# A helical minibinder against an MpsC domain protein

The starting design is a 63-residue, three-helix minibinder. It rests its first and third helices against the target, the Na+-translocating membrane potential-generating system MpsC domain-containing protein from the Terrabacteria group.

Target sequence: MKISIPTRGQRERELSQRIQGLYSNQLGHRPAKVICQLFDDSLAIVMEDSITPAEQLLVEQGQEDLAEQVRSGLDDAIEPNLKKLIEEVLEVKVLDLMGDATLKTGRSGIVVVLSQTPEVRNPDAIPKAKPKPSNGKNGNHSSSD

Starting design: QDEDEENEALVAFLIKLQKLMGGPDPKEIEKVIEEYEEDYKDDERLRKIISAFVKWFASRQKQ

Folding the sequences together gives this model.
């Protein structure tokens, strides 16, 4: 089987699909949308409709503090498998996962710090926080895009 | 003190149920609900929350 290295977009789409399935299979609630974006040595994950029925029931009962405790416990439960999934797809190590959710809007966000930039077929497509030197086609310009 | 323990039990129960919703076995979910209802039937607040979850679960089974 011939397998080319995936593009940035292919890796991001695979992550989105597999993360959506992970939440469905492990927490019994499938987020309506999962968006993954690589940048530098990082990954941003945004999920919509990610609040589970247990959390929603507590909010409806006026128990928002308890809903946040349930959210925290569910996050702790899924984190090891989320880390493994990200490492499997991106073929790098996860150094940190930092996430939060907004109960009112049903959104979750996770920022993942990676050990290095993942290998992709189109590496220049990964956004960088520090741009290249401006107009730097002269001087030390040795790498090809 | 007793409220803190009841809250911890409720949180643990809801976490357990929510995780079981990812599995395919509705009998396991029903068993856990029945055990919890019996263990905490004298706590009005817990009964109301459990009842709401049971109603939600039953409506989901309609497909």
């Amino acid at each position: 089987m011939k397998i080319s290295i995936p593009t940035r977009g292919q890796r991001e789409r695979e992550l989105s699909q597999r993360i959506q399935g992970l939440y469905s299979n492990q927490l019994g609630h499938r987020p309506a949308k999962v968006i993954c974006q690589l940048f530098d040595d990082s990954l941003a994950i945004v999920m919509e409709d990610s609040i589970t029925p247990a959390e929603q029931l507590l909010v409806e009962q006026g128990q928002e503090d308890l809903a946040e405790q349930v959210r925290s416990g569910l996050d702790d439960a899924i984190e090891p498998n989320l880390k493994k999934l990200i490492e499997e797809v991106l073929e790098v190590k996860v150094l940190d996962l930092m996430g939060d959710a907004t109960l009112k809007t049903g959104r979750s966000g996770i920022v993942v710090v990676l050990s290095q930039t993942p290998e992709v077929r189109n590496p220049d497509a990964i956004p960088k926080a520090k741009p290249k030197p401006s107009n730097g086609k002269n001087g030390n310009h040795s790498s090809s895009d | 003190q007793d409220e803190d323990e009841e809250n911890e039990a409720l949180v643990a129960f809801l976490i357990k149920l929510q995780k079981l919703m990812g599995g395919p076995d509705p009998k396991e979910i029903e068993k856990v609900i029945e055990e919890y209802e019996e263990d905490y039937k004298d706590d009005e607040r817990l009964r109301k929350i459990i009842s709401a979850f049971v109603k939600w679960f039953a409506s989901r089974q309609k497909q």

All structures are predictions, and every effect on binding is read from their computed interface scores, not measured.

On helix 1, binder N7, V11, L14 and I15 cover a largely nonpolar patch that includes target A54, L58, L66, V70 and L74. Binder Q18 hydrogen-bonds to the backbone of target L27 and A54, and binder K19 lies against target A77. From helix 3, binder I49, F53 and W56 meet target P53, A54, L57, L58 and Q61.

Each candidate is made by mutating the best design so far and is compared with it.

## The loop after helix 1 and its surroundings

Candidate 1 is G22N/F53W. Binder G22, in the loop, grazes target S24, N25, L27 and G28, while binder F53 packs against target A54 and L57. By the score, the candidate is far inferior. No reliable pose emerges; the larger indole may crowd the interface, but the effects of the two mutations cannot be separated.

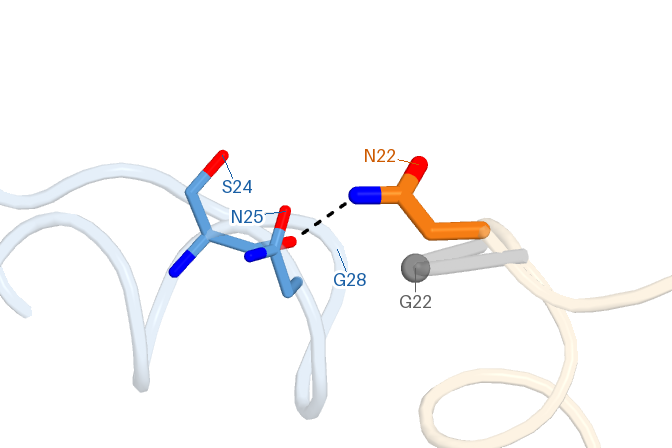
G22N near target S24, N25 and G28, with the old side chain in gray, the new one in orange and target residues in blue. Only one of the repeated predictions is pictured each time, with dashes for its possible hydrogen bonds; the text follows the consensus of the predictions, so the two can differ.

Candidate 2, G22A, changes only the glycine beside the target's S24–G28 stretch. It scores about level with the starting design and is not kept. The alanine packs against target N25 and Q26, so a methyl group seems to fit at this edge without adding much.

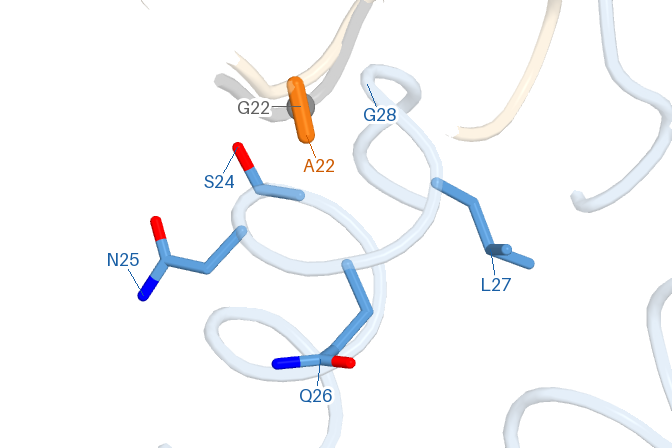
G22A with target S24, N25, Q26, L27 and G28.

Candidate 3 is M21N/R60K. Binder M21 brushes target L27 and G28, and binder R60 just reaches G28. The pair is inferior by the score. N21 only skims target N25, and K60 stays marginally in touch with G28. Asparagine is more polar than methionine and less suited to a helix, which may matter, though neither mutation is isolated here.

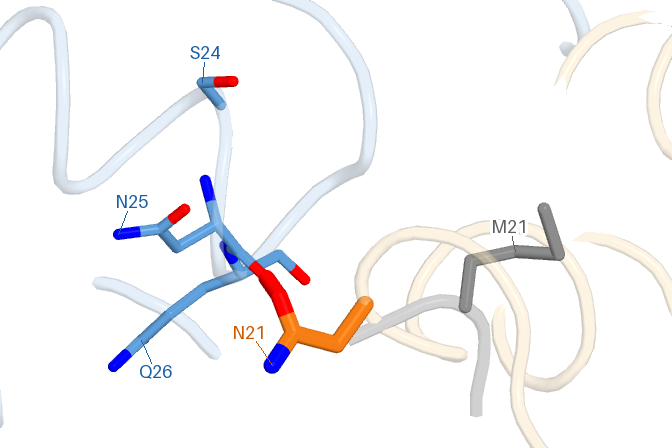
M21N near target S24, N25 and Q26, with the old binder laid onto the new pose.

Candidate 4, N7D/G22N, alters the binder asparagine that lies on target L66, along with the lightly contacting loop glycine. The score rates it inferior. D7 still meets L66, and N22 hydrogen-bonds to the backbone of target S24 and packs on G28. A charge against leucine may be costly, but both candidates containing N22 fall behind, so the loop mutation could also be responsible.

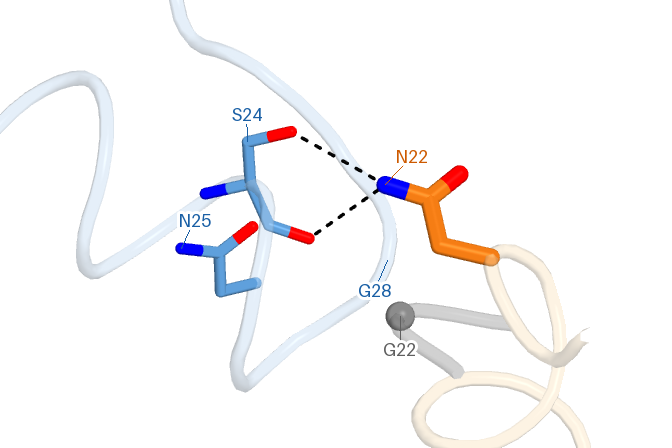
G22N with target S24, N25 and G28.

Candidate 5, K31A, shortens a lysine on binder helix 2 that has no stable contact with the target. The score is essentially unchanged, and the starting design stays. The alanine makes no contact either, consistent with a side chain that contributes little to the interface.

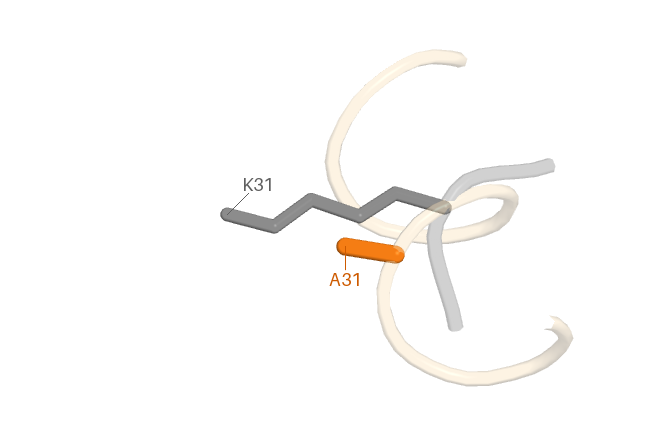
K31A, with no target residue close enough to draw.

## The contact face of helix 1

Candidate 6 is L14F/I15A. Binder L14 sits on target A54, L58 and V70, and binder I15 on target V70, G73 and L74. This variant proves inferior by the score, and its placement on the target is uncertain. A rigid ring may fit poorly at 14, alanine may leave a gap at 15, or both.

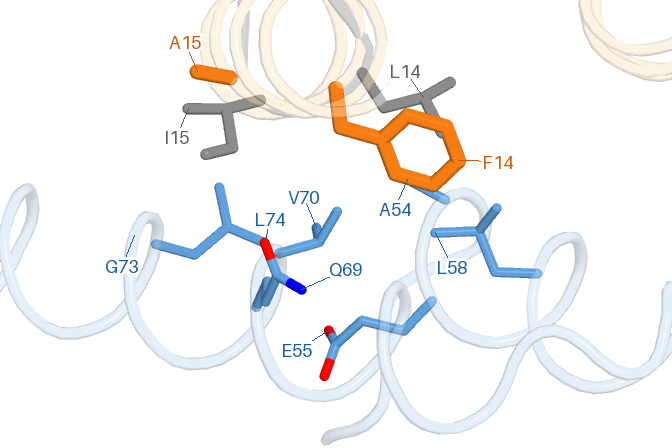
L14F/I15A laid onto the earlier design's pose, with target A54, E55, L58, Q69, V70, G73 and L74.

Candidate 7, N7M/L14M, replaces the binder residues lying on target L66 and on target A54, L58 and V70, respectively. It is superior by the score and becomes the best design so far. M14 keeps the leucine's partners and adds target E55, whereas M7 only grazes target Q69.

The pose also shifts. Binder V11 moves from target Q69 and V70 to G73 and L74, and binder I15 exchanges target V70 for L27. Flexible methionine may let the helix settle more comfortably on the nonpolar patch, although neither mutation can be credited alone.

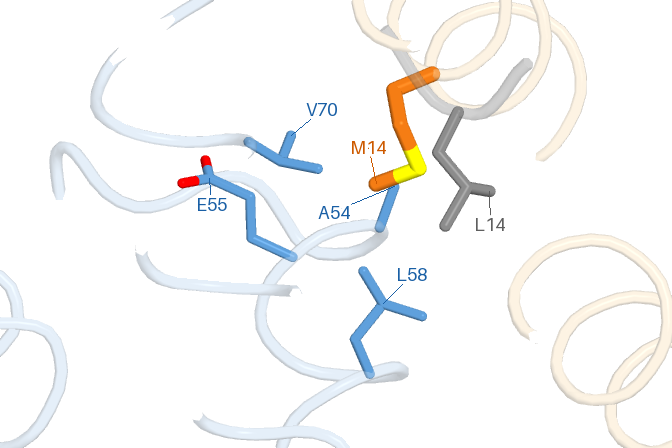
L14M with target A54, E55, L58 and V70.

Candidate 8 is K19S. In the shifted pose, binder K19 hydrogen-bonds to the backbone of target N25 and packs against G28. The score places the serine variant far below the best design so far. S19 makes no lasting contact, and binder Q18 loses its packing on target A54. Serine is probably too short to bridge to this part of the target.

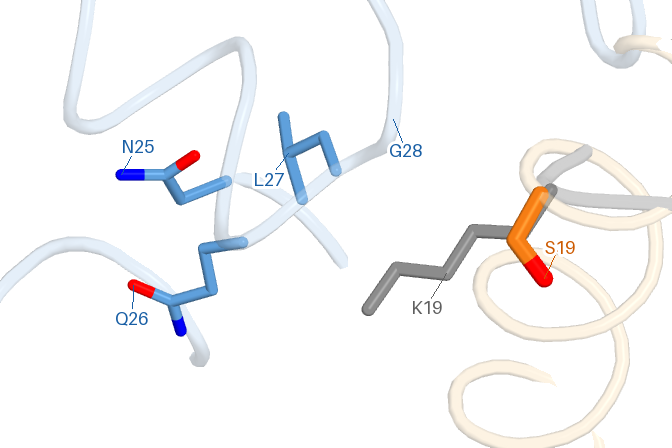
K19S with target N25, Q26, L27 and G28.

## Helix 3 and the neighboring helices

Candidate 9, R45E, reverses the charge of a binder residue that lies against target L66. The result is far inferior by the score, with no dependable pose. Glutamate offers less aliphatic chain to cover the leucine, and it may be repelled by nearby target E64, D65 and E68.

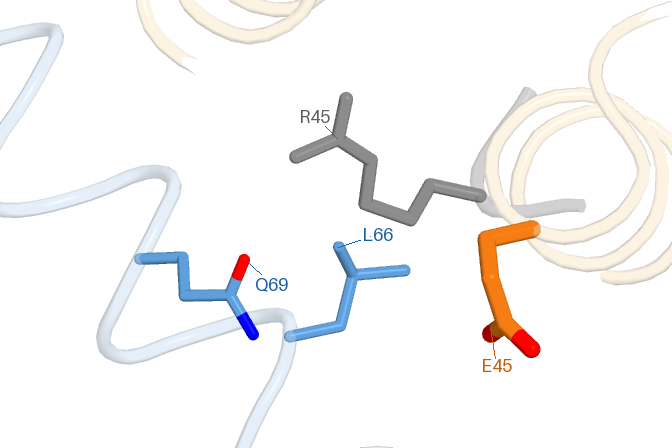
R45E laid onto the earlier design's pose, with target L66 and Q69.

Candidate 10 is Q18N/R45L. Binder Q18 hydrogen-bonds to the backbone of target G28 and A54 and packs on G28, T52, P53 and A54; binder R45 rests on target L66. By the score, the combination is inferior.

N18 bonds to the backbone of target L27 and A54 and to T52, but no longer packs on P53 or A54, while L45 keeps L66. Binder L10 and F53 gain target V70 and L57, respectively; binder M14 loses target E55, and binder K48 loses target Q63 and L66. The shorter amide may fill its site less well, or the arginine's charge may be missed.

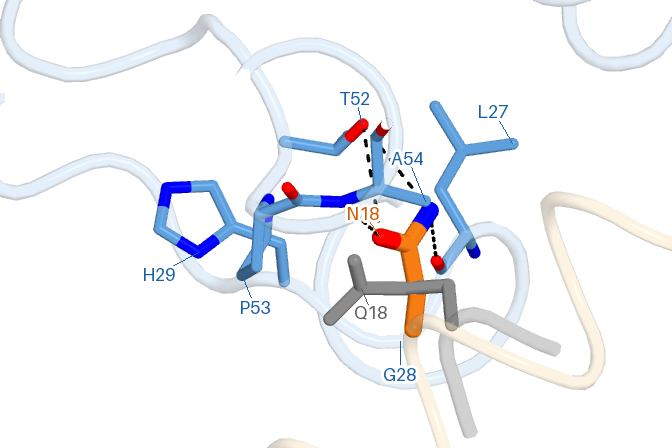
Q18N with target L27, G28, H29, T52, P53 and A54.

Candidate 11, A52V, enlarges a binder alanine that touches target L57 and Q61. The score finds it superior, and V52 is carried forward with M7 and M14. Valine retains both contacts and reaches target L58. Binder F53 now packs on target A54 and L57, though binder K48 leaves target L66. The added methyl groups likely fill spare room beside the two target leucines.

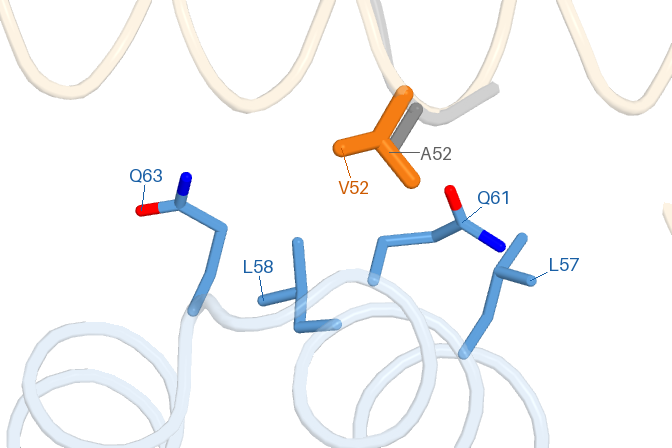
A52V with target L57, L58, Q61 and Q63.

Candidate 12, Y36L, replaces a tyrosine on binder helix 2 that has no regular contact with the target. It is far inferior by the score. L36 also stays off the target, while binder L10, Q18 and M21 gain contacts with target V70, H29 and L57, respectively. These gains do not explain the drop; the tyrosine may help support the binder's own fold.

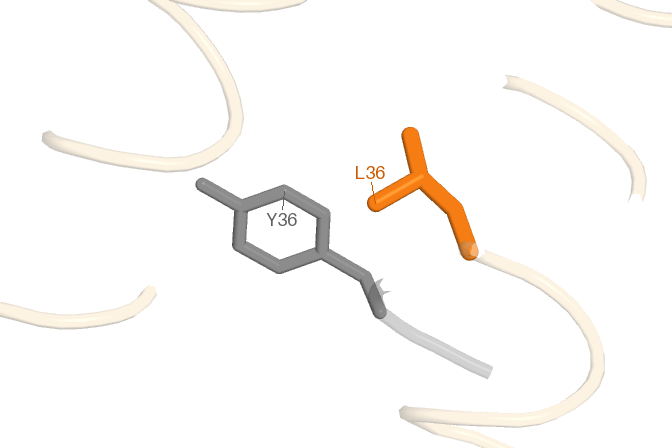
Y36L with the old binder laid onto the new pose and no target residue close enough to draw.

Candidate 13, Y36L/K48A, repeats that helix 2 mutation and trims binder K48, which only brushes target Q63 and L66. It is inferior to the best design so far by the score, though by less than Y36L alone. L36 remains out of contact, A48 skims target L66, and binder L10 gains target V70. The result again suggests a structural role for the tyrosine, but the contacts do not show why the loss is smaller.

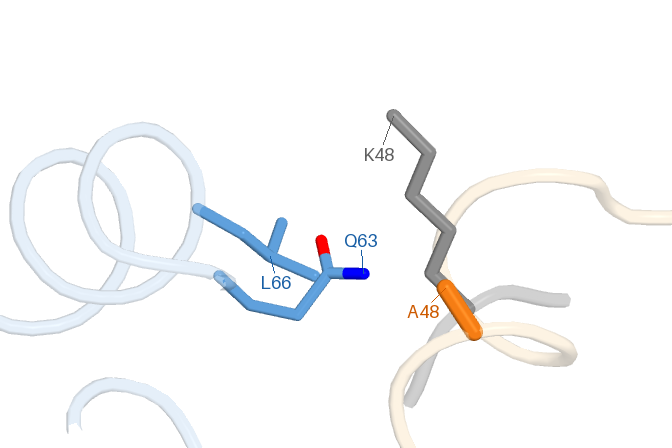
K48A with target Q63 and L66.

Candidate 14, E44P, changes a binder residue near the start of helix 3 that makes no persistent target contact. The score hardly moves, and the mutation is not retained. P44 stays clear of the target, while binder K48 regains target L66. Proline is often tolerated in the first turn of a helix, which may be the case here.

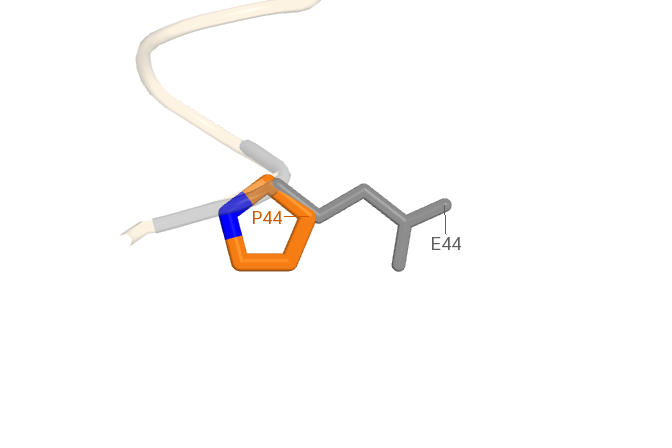
E44P, with no target residue near enough to draw.

## The rim of the interface

Candidate 15 is M7Y/I49L. Binder M7 lightly touches target Q69, and binder I49 packs against target L58 and L66. The score marks this pair as far inferior. Y7 packs on target G73 and hydrogen-bonds to D76, L49 keeps both leucine partners, and binder V11 loses target L74. The bulky ring or the altered branching at 49 may disturb the fit, but the contacts do not establish a cause.

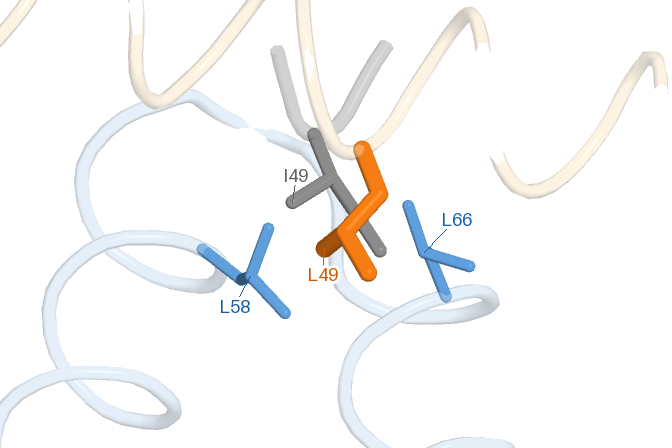
I49L with target L58 and L66.

Candidate 16, D4R/R47Q, changes one residue on binder helix 1 and one on helix 3, neither in steady contact with the target. It is superior by the score and takes over as the best design so far. R4 and Q47 remain out of contact. Elsewhere, binder M7, L10 and Q18 gain target G73, V70 and H29, respectively, and binder V11 loses target L74.

The benefit appears indirect, perhaps from a changed charge distribution, since D4 sits in a very acidic stretch of the binder. Neither mutation is tested alone.

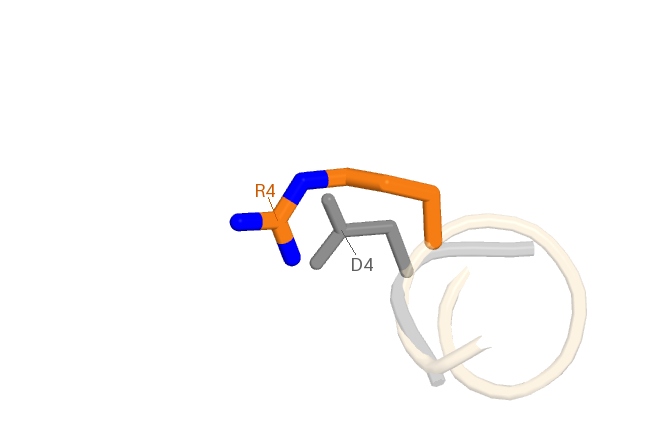
D4R, with no target residue close enough to draw.

Candidate 17 is R60K, at a binder position that now has no stable target contact. The two designs are comparable by the score, so arginine stays. K60 is likewise out of contact and preserves the charge. This hints that M21N caused the loss in candidate 3, although the background and pose were different.

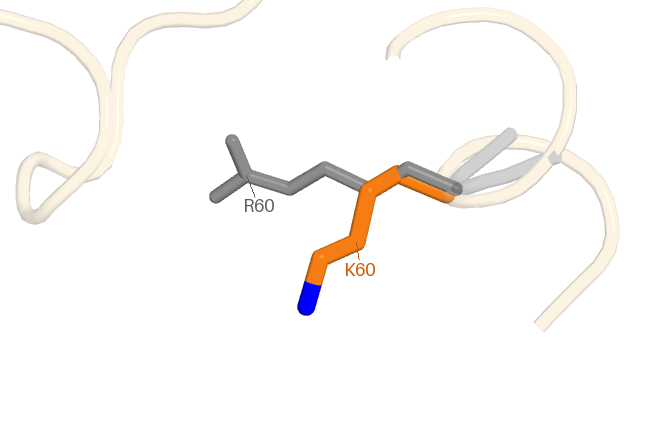
R60K, with no target residue within drawing range.

## The resulting interface

The best design overall is candidate 16, carrying D4R/N7M/L14M/R47Q/A52V. It is far superior to the starting design by the score, and its interface is predicted with confidence.

Final design: QDEREEMEALVAFMIKLQKLMGGPDPKEIEKVIEEYEEDYKDDERLQKIISVFVKWFASRQKQ

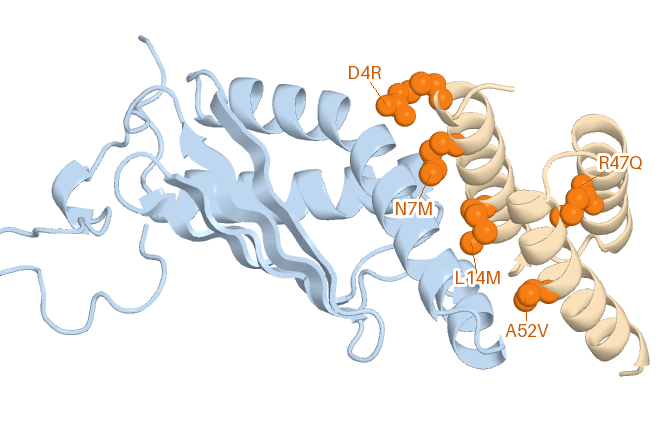
The final complex, with the target in pale blue, the binder in pale orange and side chains that differ from the start as orange spheres.

The predictions favor nonpolar side chains of moderate size along helix 1. Binder M14 covers target A54, E55, L58 and V70, flanked by binder M7 and V11 on target G73, L10 on V70, and I15 on L27 and L74. On helix 3, they favor valine over alanine at binder position 52, against target L57, L58 and Q61. Binder I49, F53 and W56 complete the cover of target A54, L57, L58 and L66.

Around this core, the models favor long polar side chains. Binder Q18 bonds to the backbone of target G28 and A54, and binder K19 to that of target N25. Binder R45 lies on target L66 and bonds to Q69, while binder K55 bonds to target Q61.

The clearest predicted liabilities are serine at binder position 19, glutamate at 45 and leucine in place of Y36, even though that tyrosine makes no steady target contact. Larger aromatics at 7, 14 or 53 and asparagine at 18, 21 or 22 also warrant caution, but they appear only in paired mutations. Binder positions 31, 44 and 60 tolerate the changes tried. An added contact or hydrogen bond does not by itself signal better predicted binding to this target.